Bacteriohemerythrin from Clostridium puniceum poses a problem of mixed chemistry. The site is a long, mostly helical surface where leucines, isoleucines and phenylalanines lie among charged residues, so a binder has to cover greasy patches without stranding polar groups away from water.

Target sequence: MDFEKSIDKLDILIEKIVNHFDTEEEFLANMEYKDYDKHSKIHKNLIGKMFQLKQCYQNRELNPSAFFSFLADDVIIEHLINEDIQFFNLFSKS

The starting design is a three-helix minibinder of 87 residues: QSEEEIEKLFYEFPSEEFSPEEIEFLKKLLLIFIRKSKKEFEGLFDILEEFPDYLEDKDDEVKKSFNRLRKEMKKLIKLIEEILKAQ

Structure prediction before any mutation:
Amino acid sequence: MDFEKSIDKLDILIEKIVNHFDTEEEFLANMEYKDYDKHSKIHKNLIGKMFQLKQCYQNRELNPSAFFSFLADDVIIEHLINEDIQFFNLFSKS
Amino acid sequence: QSEEEIEKLFYEFPSEEFSPEEIEFLKKLLLIFIRKSKKEFEGLFDILEEFPDYLEDKDDEVKKSFNRLRKEMKKLIKLIEEILKAQ
Repeated sequence: MDFEKSIDKLDILIEKIVNHFDTEEEFLANMEYKDYDKHSKIHKNLIGKMFQLKQCYQNRELNPSAFFSFLADDVIIEHLINEDIQFFNLFSKS
Repeated sequence: QSEEEIEKLFYEFPSEEFSPEEIEFLKKLLLIFIRKSKKEFEGLFDILEEFPDYLEDKDDEVKKSFNRLRKEMKKLIKLIEEILKAQ
């Protein structure tokens, strides 16, 4: 895989994450989620950072380890696992 | 401690304002969303599986961070599978 193909795949990966955040916000709005605005702000911050890091990567100004670490730590661990997974589990026992 | 975390999340859904029928509907919507999310994350994992050729000539830091990203995505998918199994 060459550098240009890696940019294309990062674009697709970011697009899928953004689409997931949009779907989650639609679900939270339908649930009348009281902290919807807080959750939406978290998504906007993550999306902004993803595009910033992708821009730096595309300009060859970024070691890709920083982008992969951001996705692992901030998107997956801190947001998806620590925040969203607990939300997914809300009705499992009641 | 786990109950306190659940109560914090459940406080974000004012269930005392919903009828039992509305709660059942919200449970169904949540399950649909969880299943859709699993498919989305599996798609993300498939994209990550296409990167190894790009990484072959990169330094250890890049390989390590990518492998950690793959591991955390796989862990996320497994956690969602466990939640769906418990339904």

Every structure and every effect on binding here is computed, a model's judgement of the interface with no measurement behind it. Each trial alters the parent sequence, meaning the best design so far.

## Trial 1: positions 37, 73 and 86

If serine 37 goes to leucine, methionine 73 to tryptophan and alanine 86 to serine, the parent sequence is predicted to remain the better binder. Leu37 reaches target His20 and Thr23, but Trp73 loses the methionine's contact with target Ile76. The binder shifts and gives up packing on target Phe27, Phe87 and Phe91, perhaps because the larger side chains crowd the interface.

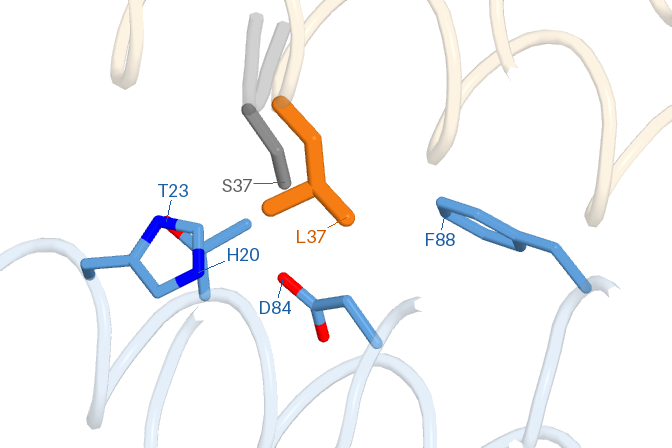
Serine 37 to leucine near target His20, Thr23 and Phe88, with the old side chain gray, the new one orange and target residues blue. These views use one predicted model apiece and draw its polar contacts as dashes; the text counts only contacts that most of the models share.

## Trial 2: positions 14, 29 and 73

Proline 14 to glutamine, leucine 29 to isoleucine and methionine 73 to glycine, against the parent sequence: a predicted tie. Ile29 still rests on target Phe27, and binder position 14 stays peripheral. Gly73 only grazes target Ile76, suggesting that the methionine's packing is dispensable.

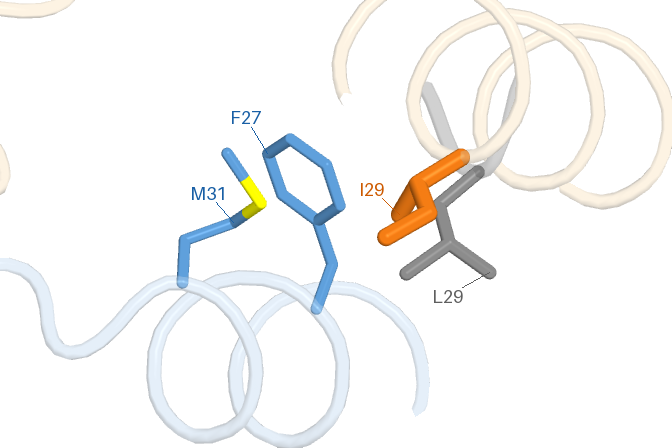
Leucine 29 to isoleucine beside target Phe27 and Met31.

## Trial 3: positions 27, 44 and 54

With lysine 27 changed to phenylalanine, leucine 44 to glutamate and tyrosine 54 to isoleucine, predicted binding is far weaker. No reliable complex emerges. Leu44 normally lies against target Leu13, Lys16 and Ile17, a largely greasy spot where burying a charge would be costly. Losing Tyr54's hydrogen bond to target Tyr57 may also contribute.

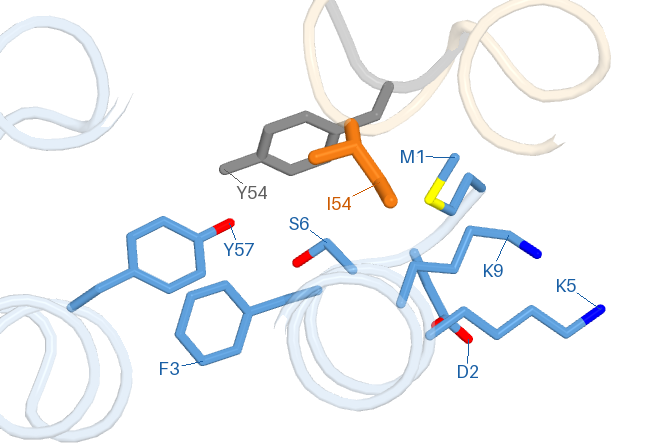
Tyrosine 54 to isoleucine, laid onto the parent's pose near target Met1, Ser6 and Tyr57.

## Trial 4: positions 41, 65 and 69

Phenylalanine 41 to arginine, serine 65 to alanine and leucine 69 to phenylalanine make a variant to drop, with far worse predicted binding. The model cannot place it with confidence. Arginine puts a charge where Phe41 meets target His20 and Leu80, while phenylalanine may overfill Leu69's space among target Phe68, Leu71 and Ala72.

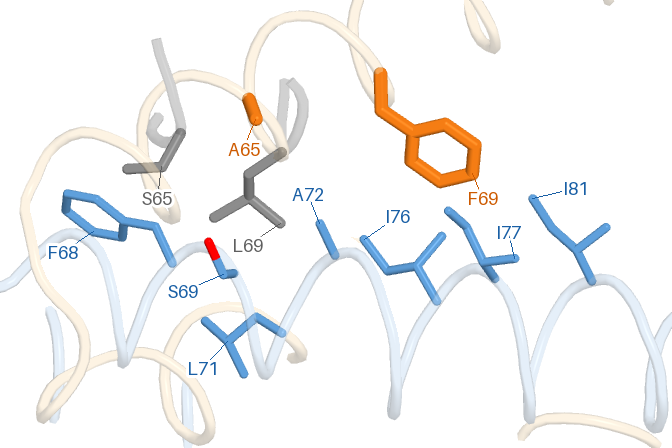
Leucine 69 to phenylalanine and serine 65 to alanine, laid onto the parent's pose near target Phe68, Leu71 and Ala72.

## Trial 5: positions 50, 61 and 68

If glutamate 50 becomes alanine, glutamate 61 glutamine and arginine 68 lysine, the parent sequence is expected to be matched. Lys68 preserves the salt bridge to target Asp73, and Gln61 stays on target Ser65. Ala50 forfeits the bridge to target Lys9, which seems to add little.

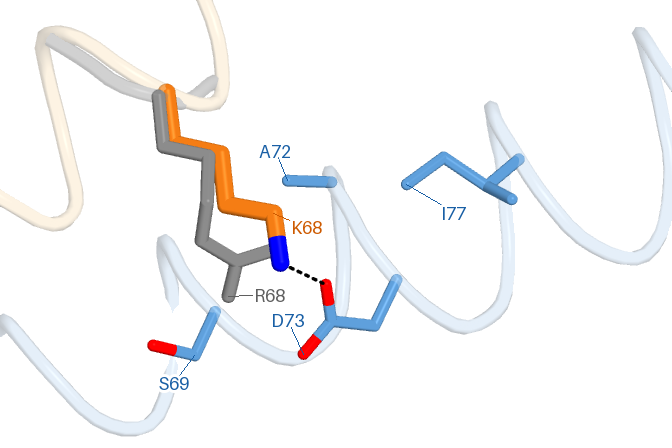
Arginine 68 to lysine beside target Ala72 and Asp73.

## Trial 6: positions 33, 44 and 51

Phenylalanine 33 to glutamine, leucine 44 to glutamine and phenylalanine 51 to tryptophan, against the parent sequence: a large predicted advantage to the parent. The variant has no dependable placement. Phe33 normally spans target His20, Thr23, Glu24, Phe27 and Phe88. Making both it and Leu44 polar probably strips away central hydrophobic packing, although the bulkier Trp51 could share the blame.

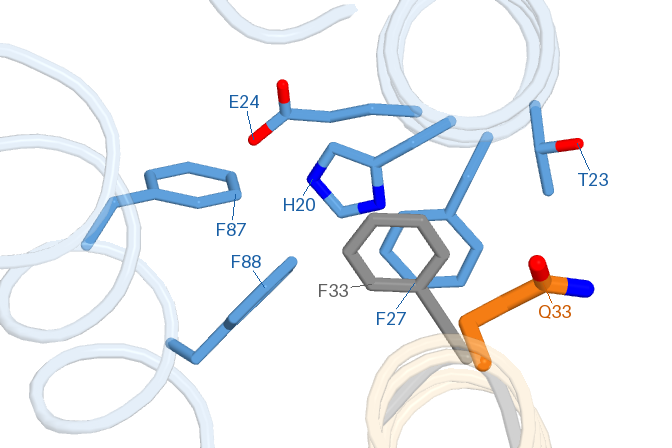
Phenylalanine 33 to glutamine among target Glu24, Phe27 and Phe88.

## Trial 7: positions 37 and 87

With serine 37 changed to alanine and glutamine 87 to asparagine, modelled binding is about as strong as in the parent sequence. Ala37 lets go of target Phe88, and Asn87 only brushes target Ser92. Neither original contact appears essential.

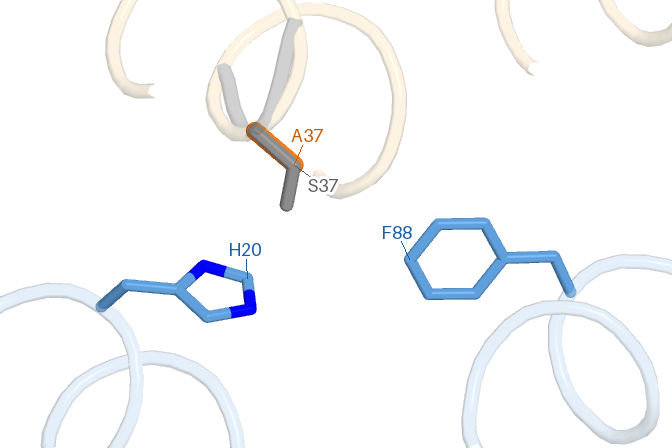
Serine 37 to alanine near target His20 and Phe88.

## Trial 8: positions 33 and 66

Phenylalanine 33 to tyrosine and phenylalanine 66 to tyrosine make a keeper, predicted to bind better. Tyr33 keeps its ring against target Phe27 and Phe88 and adds a hydrogen bond to target Glu24, so it suits both the greasy and polar sides of this spot. Tyr66 stays on target Phe68. The new bond is a plausible cause, though neither change is tested alone. This variant becomes the parent sequence.

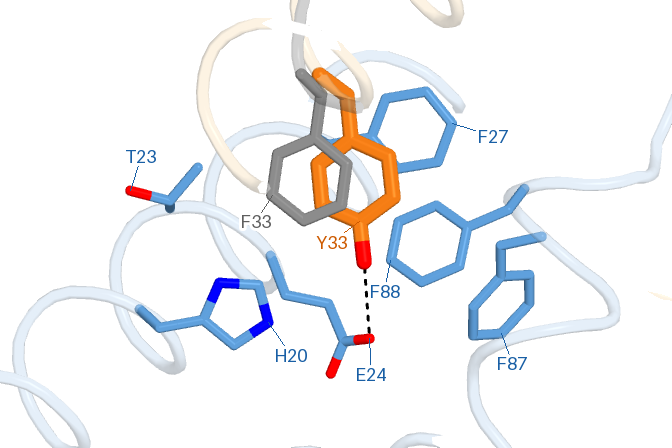
Phenylalanine 33 to tyrosine among target Glu24, Phe27 and Phe88.

## Trial 9: positions 16, 18 and 86

If glutamate 16 goes to arginine, phenylalanine 18 to lysine and alanine 86 to glutamate, the parent sequence is predicted to be outperformed. None of the old residues holds a steady contact. Now Arg16 and Lys18 both form salt bridges with target Glu32, and Lys18 hydrogen-bonds to the backbone of target Met31.

Binder Glu12 and Phe13 also gain backbone hydrogen bonds to target Lys34, while binder Glu86 stays off the interface. Complementary charge probably draws the binder's loop onto the target's. All three changes carry forward.

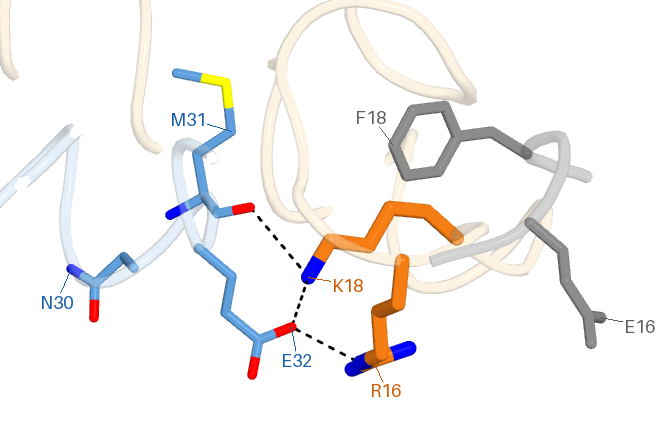
Phenylalanine 18 to lysine and glutamate 16 to arginine beside target Met31 and Glu32.

## Trial 10: positions 62 and 80

Valine 62 to isoleucine and isoleucine 80 to alanine, against the parent sequence: predicted advantage to the parent. Ile62 moves from target Pro64 to Ser65. Ala80 still touches target Phe88 but offers less hydrophobic surface, and binder Tyr33 loses its bond to target Glu24.

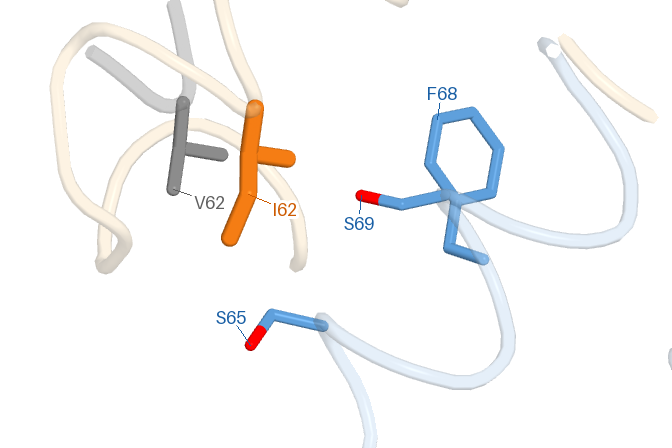
Valine 62 to isoleucine near target Ser65 and Phe68, with the old binder laid onto the new pose.

## Trial 11: positions 9 and 44

With leucine 9 changed to lysine and leucine 44 to isoleucine, computed binding is about level with the parent sequence. Lys9 still packs against target Leu90. Ile44 keeps target Ile17 and trades Leu13 for Lys16. Unlike glutamate or glutamine, it preserves this position's greasy character.

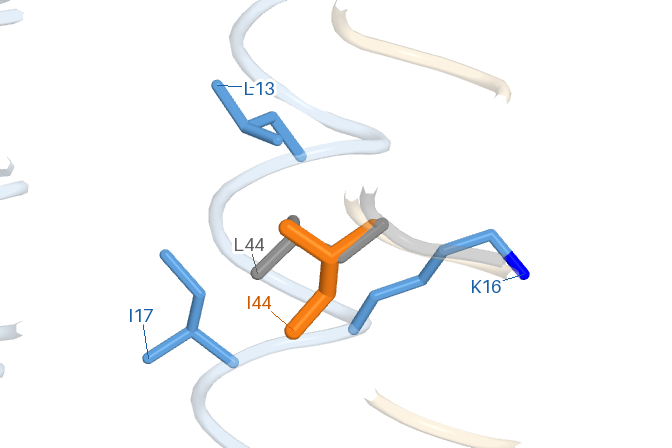
Leucine 44 to isoleucine beside target Leu13, Lys16 and Ile17.

## Trial 12: positions 15 and 83

Serine 15 to glycine and isoleucine 83 to valine make a variant to discard, predicted to bind worse. Val83 retains target Phe88 and Phe91. Gly15, however, loses serine's hydrogen bonds to target Glu32, and the neighbouring backbone bonds to target Lys34 vanish too. Glycine's flexibility may loosen the loop.

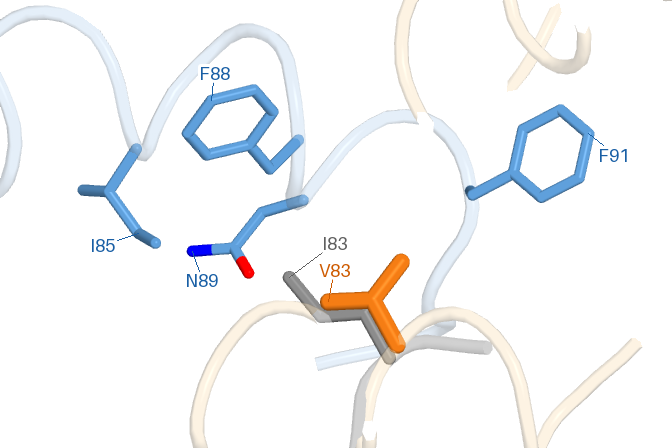
Isoleucine 83 to valine beside target Phe88 and Phe91.

## Trial 13: positions 5 and 15

If glutamate 5 becomes isoleucine and serine 15 lysine, the parent sequence is expected to be equalled. Ile5 sheds only glancing contacts. Lys15 keeps the backbone hydrogen bond to target Glu32 and the packing on target Lys34, suggesting that loop shape matters more than serine's hydroxyl.

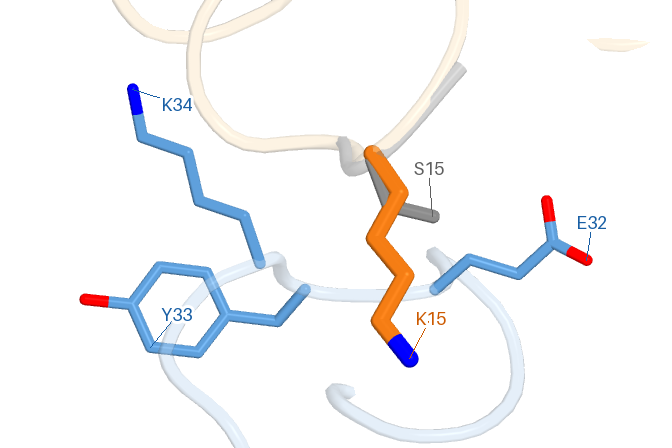
Serine 15 to lysine beside target Glu32, Tyr33 and Lys34.

## Trial 14: positions 5 and 66

Glutamate 5 to methionine and tyrosine 66 to glutamate, against the parent sequence: the predicted advantage lies with the parent. Met5 picks up target Phe91. Glu66 still touches target Phe68, but a carboxylate is probably a poor substitute for a ring there. Binder Tyr33 also switches its hydrogen bond from target Glu24 to Asp84.

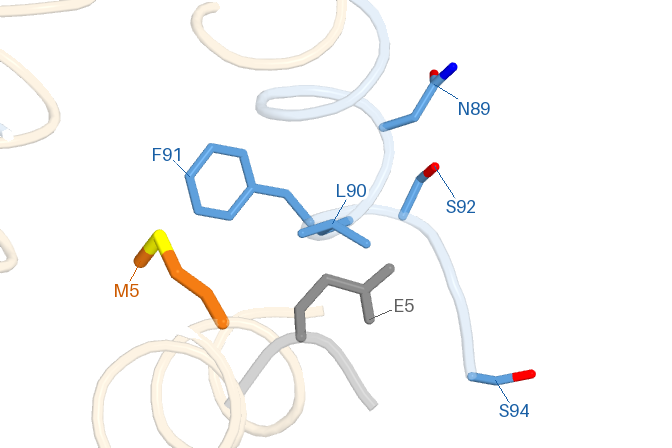
Glutamate 5 to methionine near target Leu90 and Phe91.

## Trial 15: positions 26, 29 and 76

With leucine 26 changed to alanine, leucine 29 to tyrosine and leucine 76 to serine, predicted binding is far weaker. Ala26 stays on target Met31, and Tyr29 adds a hydrogen bond to target Asn30. But Leu76 covers target Ile76, Leu80 and Ile81, a patch that the small, polar serine hardly reaches. That loss is the likeliest cause.

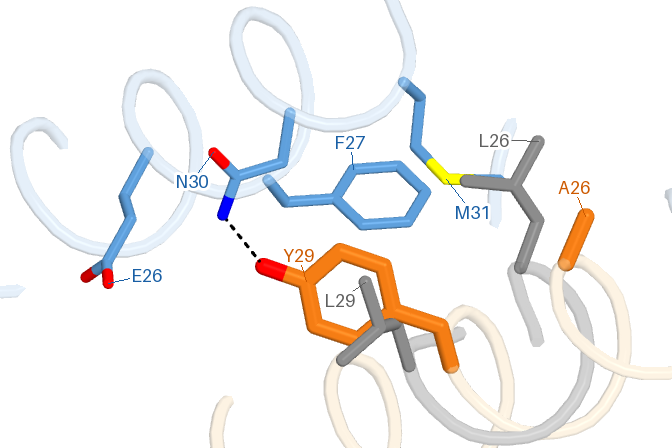
Leucine 29 to tyrosine and leucine 26 to alanine near target Phe27, Asn30 and Met31.

## Trial 16: positions 13, 55 and 61

Phenylalanine 13 to isoleucine, leucine 55 to alanine and glutamate 61 to tyrosine make another variant to drop, with weaker modelled binding. Phe13 nestles among target Met31, Tyr33, Gln86, Phe87 and Leu90, whereas Ile13 holds no steady contact. Ala55 loses target Pro64 and Phe68, and Tyr61 moves to target Ser69. The binder shifts, plausibly because it has lost anchors at both ends.

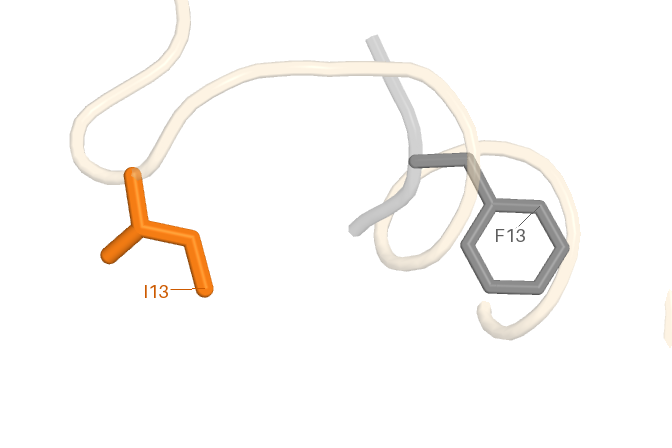
Phenylalanine 13 to isoleucine, with the old binder laid onto the new pose and no target residue close enough to draw.

## Trial 17: positions 30, 54 and 56

If leucine 30 goes to phenylalanine, tyrosine 54 to alanine and glutamate 56 to glycine, the parent sequence is predicted to stay ahead. Phe30 gains target Phe87 and Phe88 while losing Leu90. Ala54 no longer covers target Lys5, Ser6 and Lys9, and Gly56 gives up target Phe3 and a salt bridge to target Arg60. Those losses may outweigh the added aromatic packing.

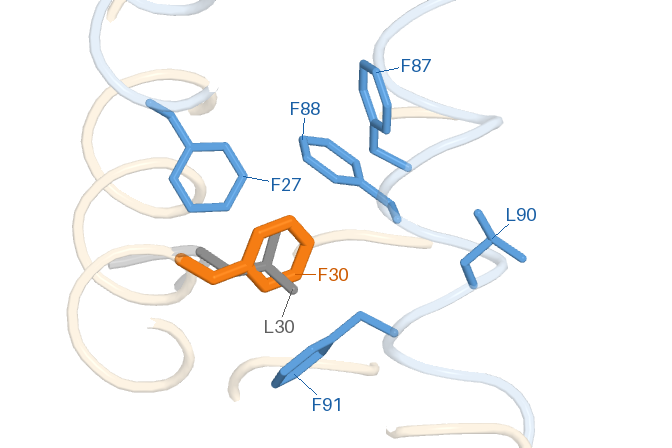
Leucine 30 to phenylalanine among target Phe27, Phe87, Phe88 and Phe91.

## Trial 18: positions 50 and 51

Glutamate 50 to leucine and phenylalanine 51 to isoleucine, against the parent sequence: a computed tie. Leu50 replaces the salt bridge to target Lys9 with packing. Ile51 loses target Leu10 but keeps Lys9, Leu13 and Phe68, so a ring seems optional here.

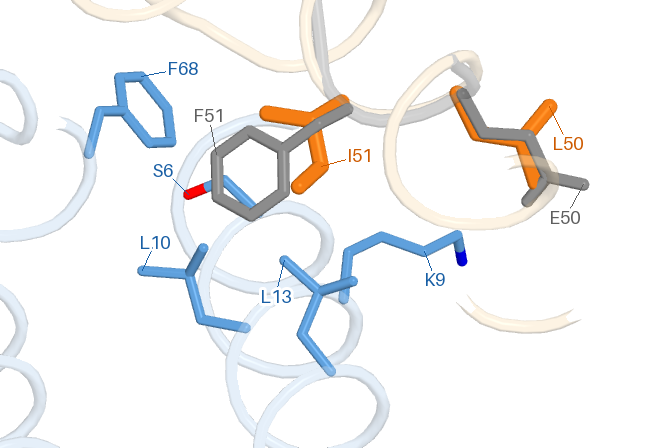
Phenylalanine 51 to isoleucine and glutamate 50 to leucine near target Lys9, Leu13 and Phe68.

## Trial 19: positions 8, 53 and 66

With lysine 8 changed to leucine, aspartate 53 to glycine and tyrosine 66 to lysine, predicted binding is weaker than in the parent sequence. Leu8 loses target Leu90, and Gly53 makes no steady contact but may destabilize its helix. Lys66 still meets target Phe68, yet binder Tyr33 again swaps target Glu24 for Asp84. Either charge at position 66 thus accompanies a setback, though never in isolation.

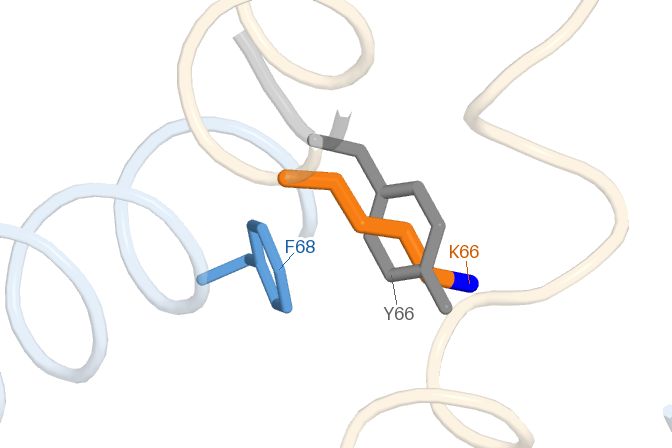
Tyrosine 66 to lysine beside target Phe68, with the old binder laid onto the new pose.

## What this target wants

The best design comes from trial 9 and carries Arg16, Lys18, Tyr33, Tyr66 and Glu86. It has a confidently modelled interface and is predicted to bind better than the starting design.

Final sequence: QSEEEIEKLFYEFPSREKSPEEIEFLKKLLLIYIRKSKKEFEGLFDILEEFPDYLEDKDDEVKKSYNRLRKEMKKLIKLIEEILKEQ

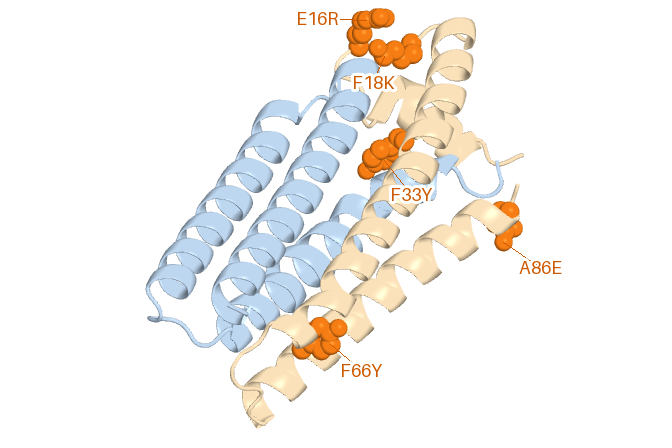
The final complex, with the target pale blue, the binder pale orange and side chains that differ from the start as orange spheres.

Because the changes come in groups, lessons about single positions are inferences. The predictions favor a continuous hydrophobic face on the binder: Phe13, Phe41, Leu69 and Leu76, with leucine or isoleucine at 44 and phenylalanine or isoleucine at 51. They favor tyrosine at 33, where ring and hydroxyl both find partners, an aromatic at 66 against target Phe68, and keeping Tyr54 and Glu56 at the far end.

In the binder's first loop, the predictions favor positive residues at 16 and 18 facing target Glu32, and a backbone able to pair with the target's loop. The salt bridge from binder position 50 looks optional. They disfavor charged or small polar residues on the greasy face, glycine at 15, and enlarging positions 37 and 73 together.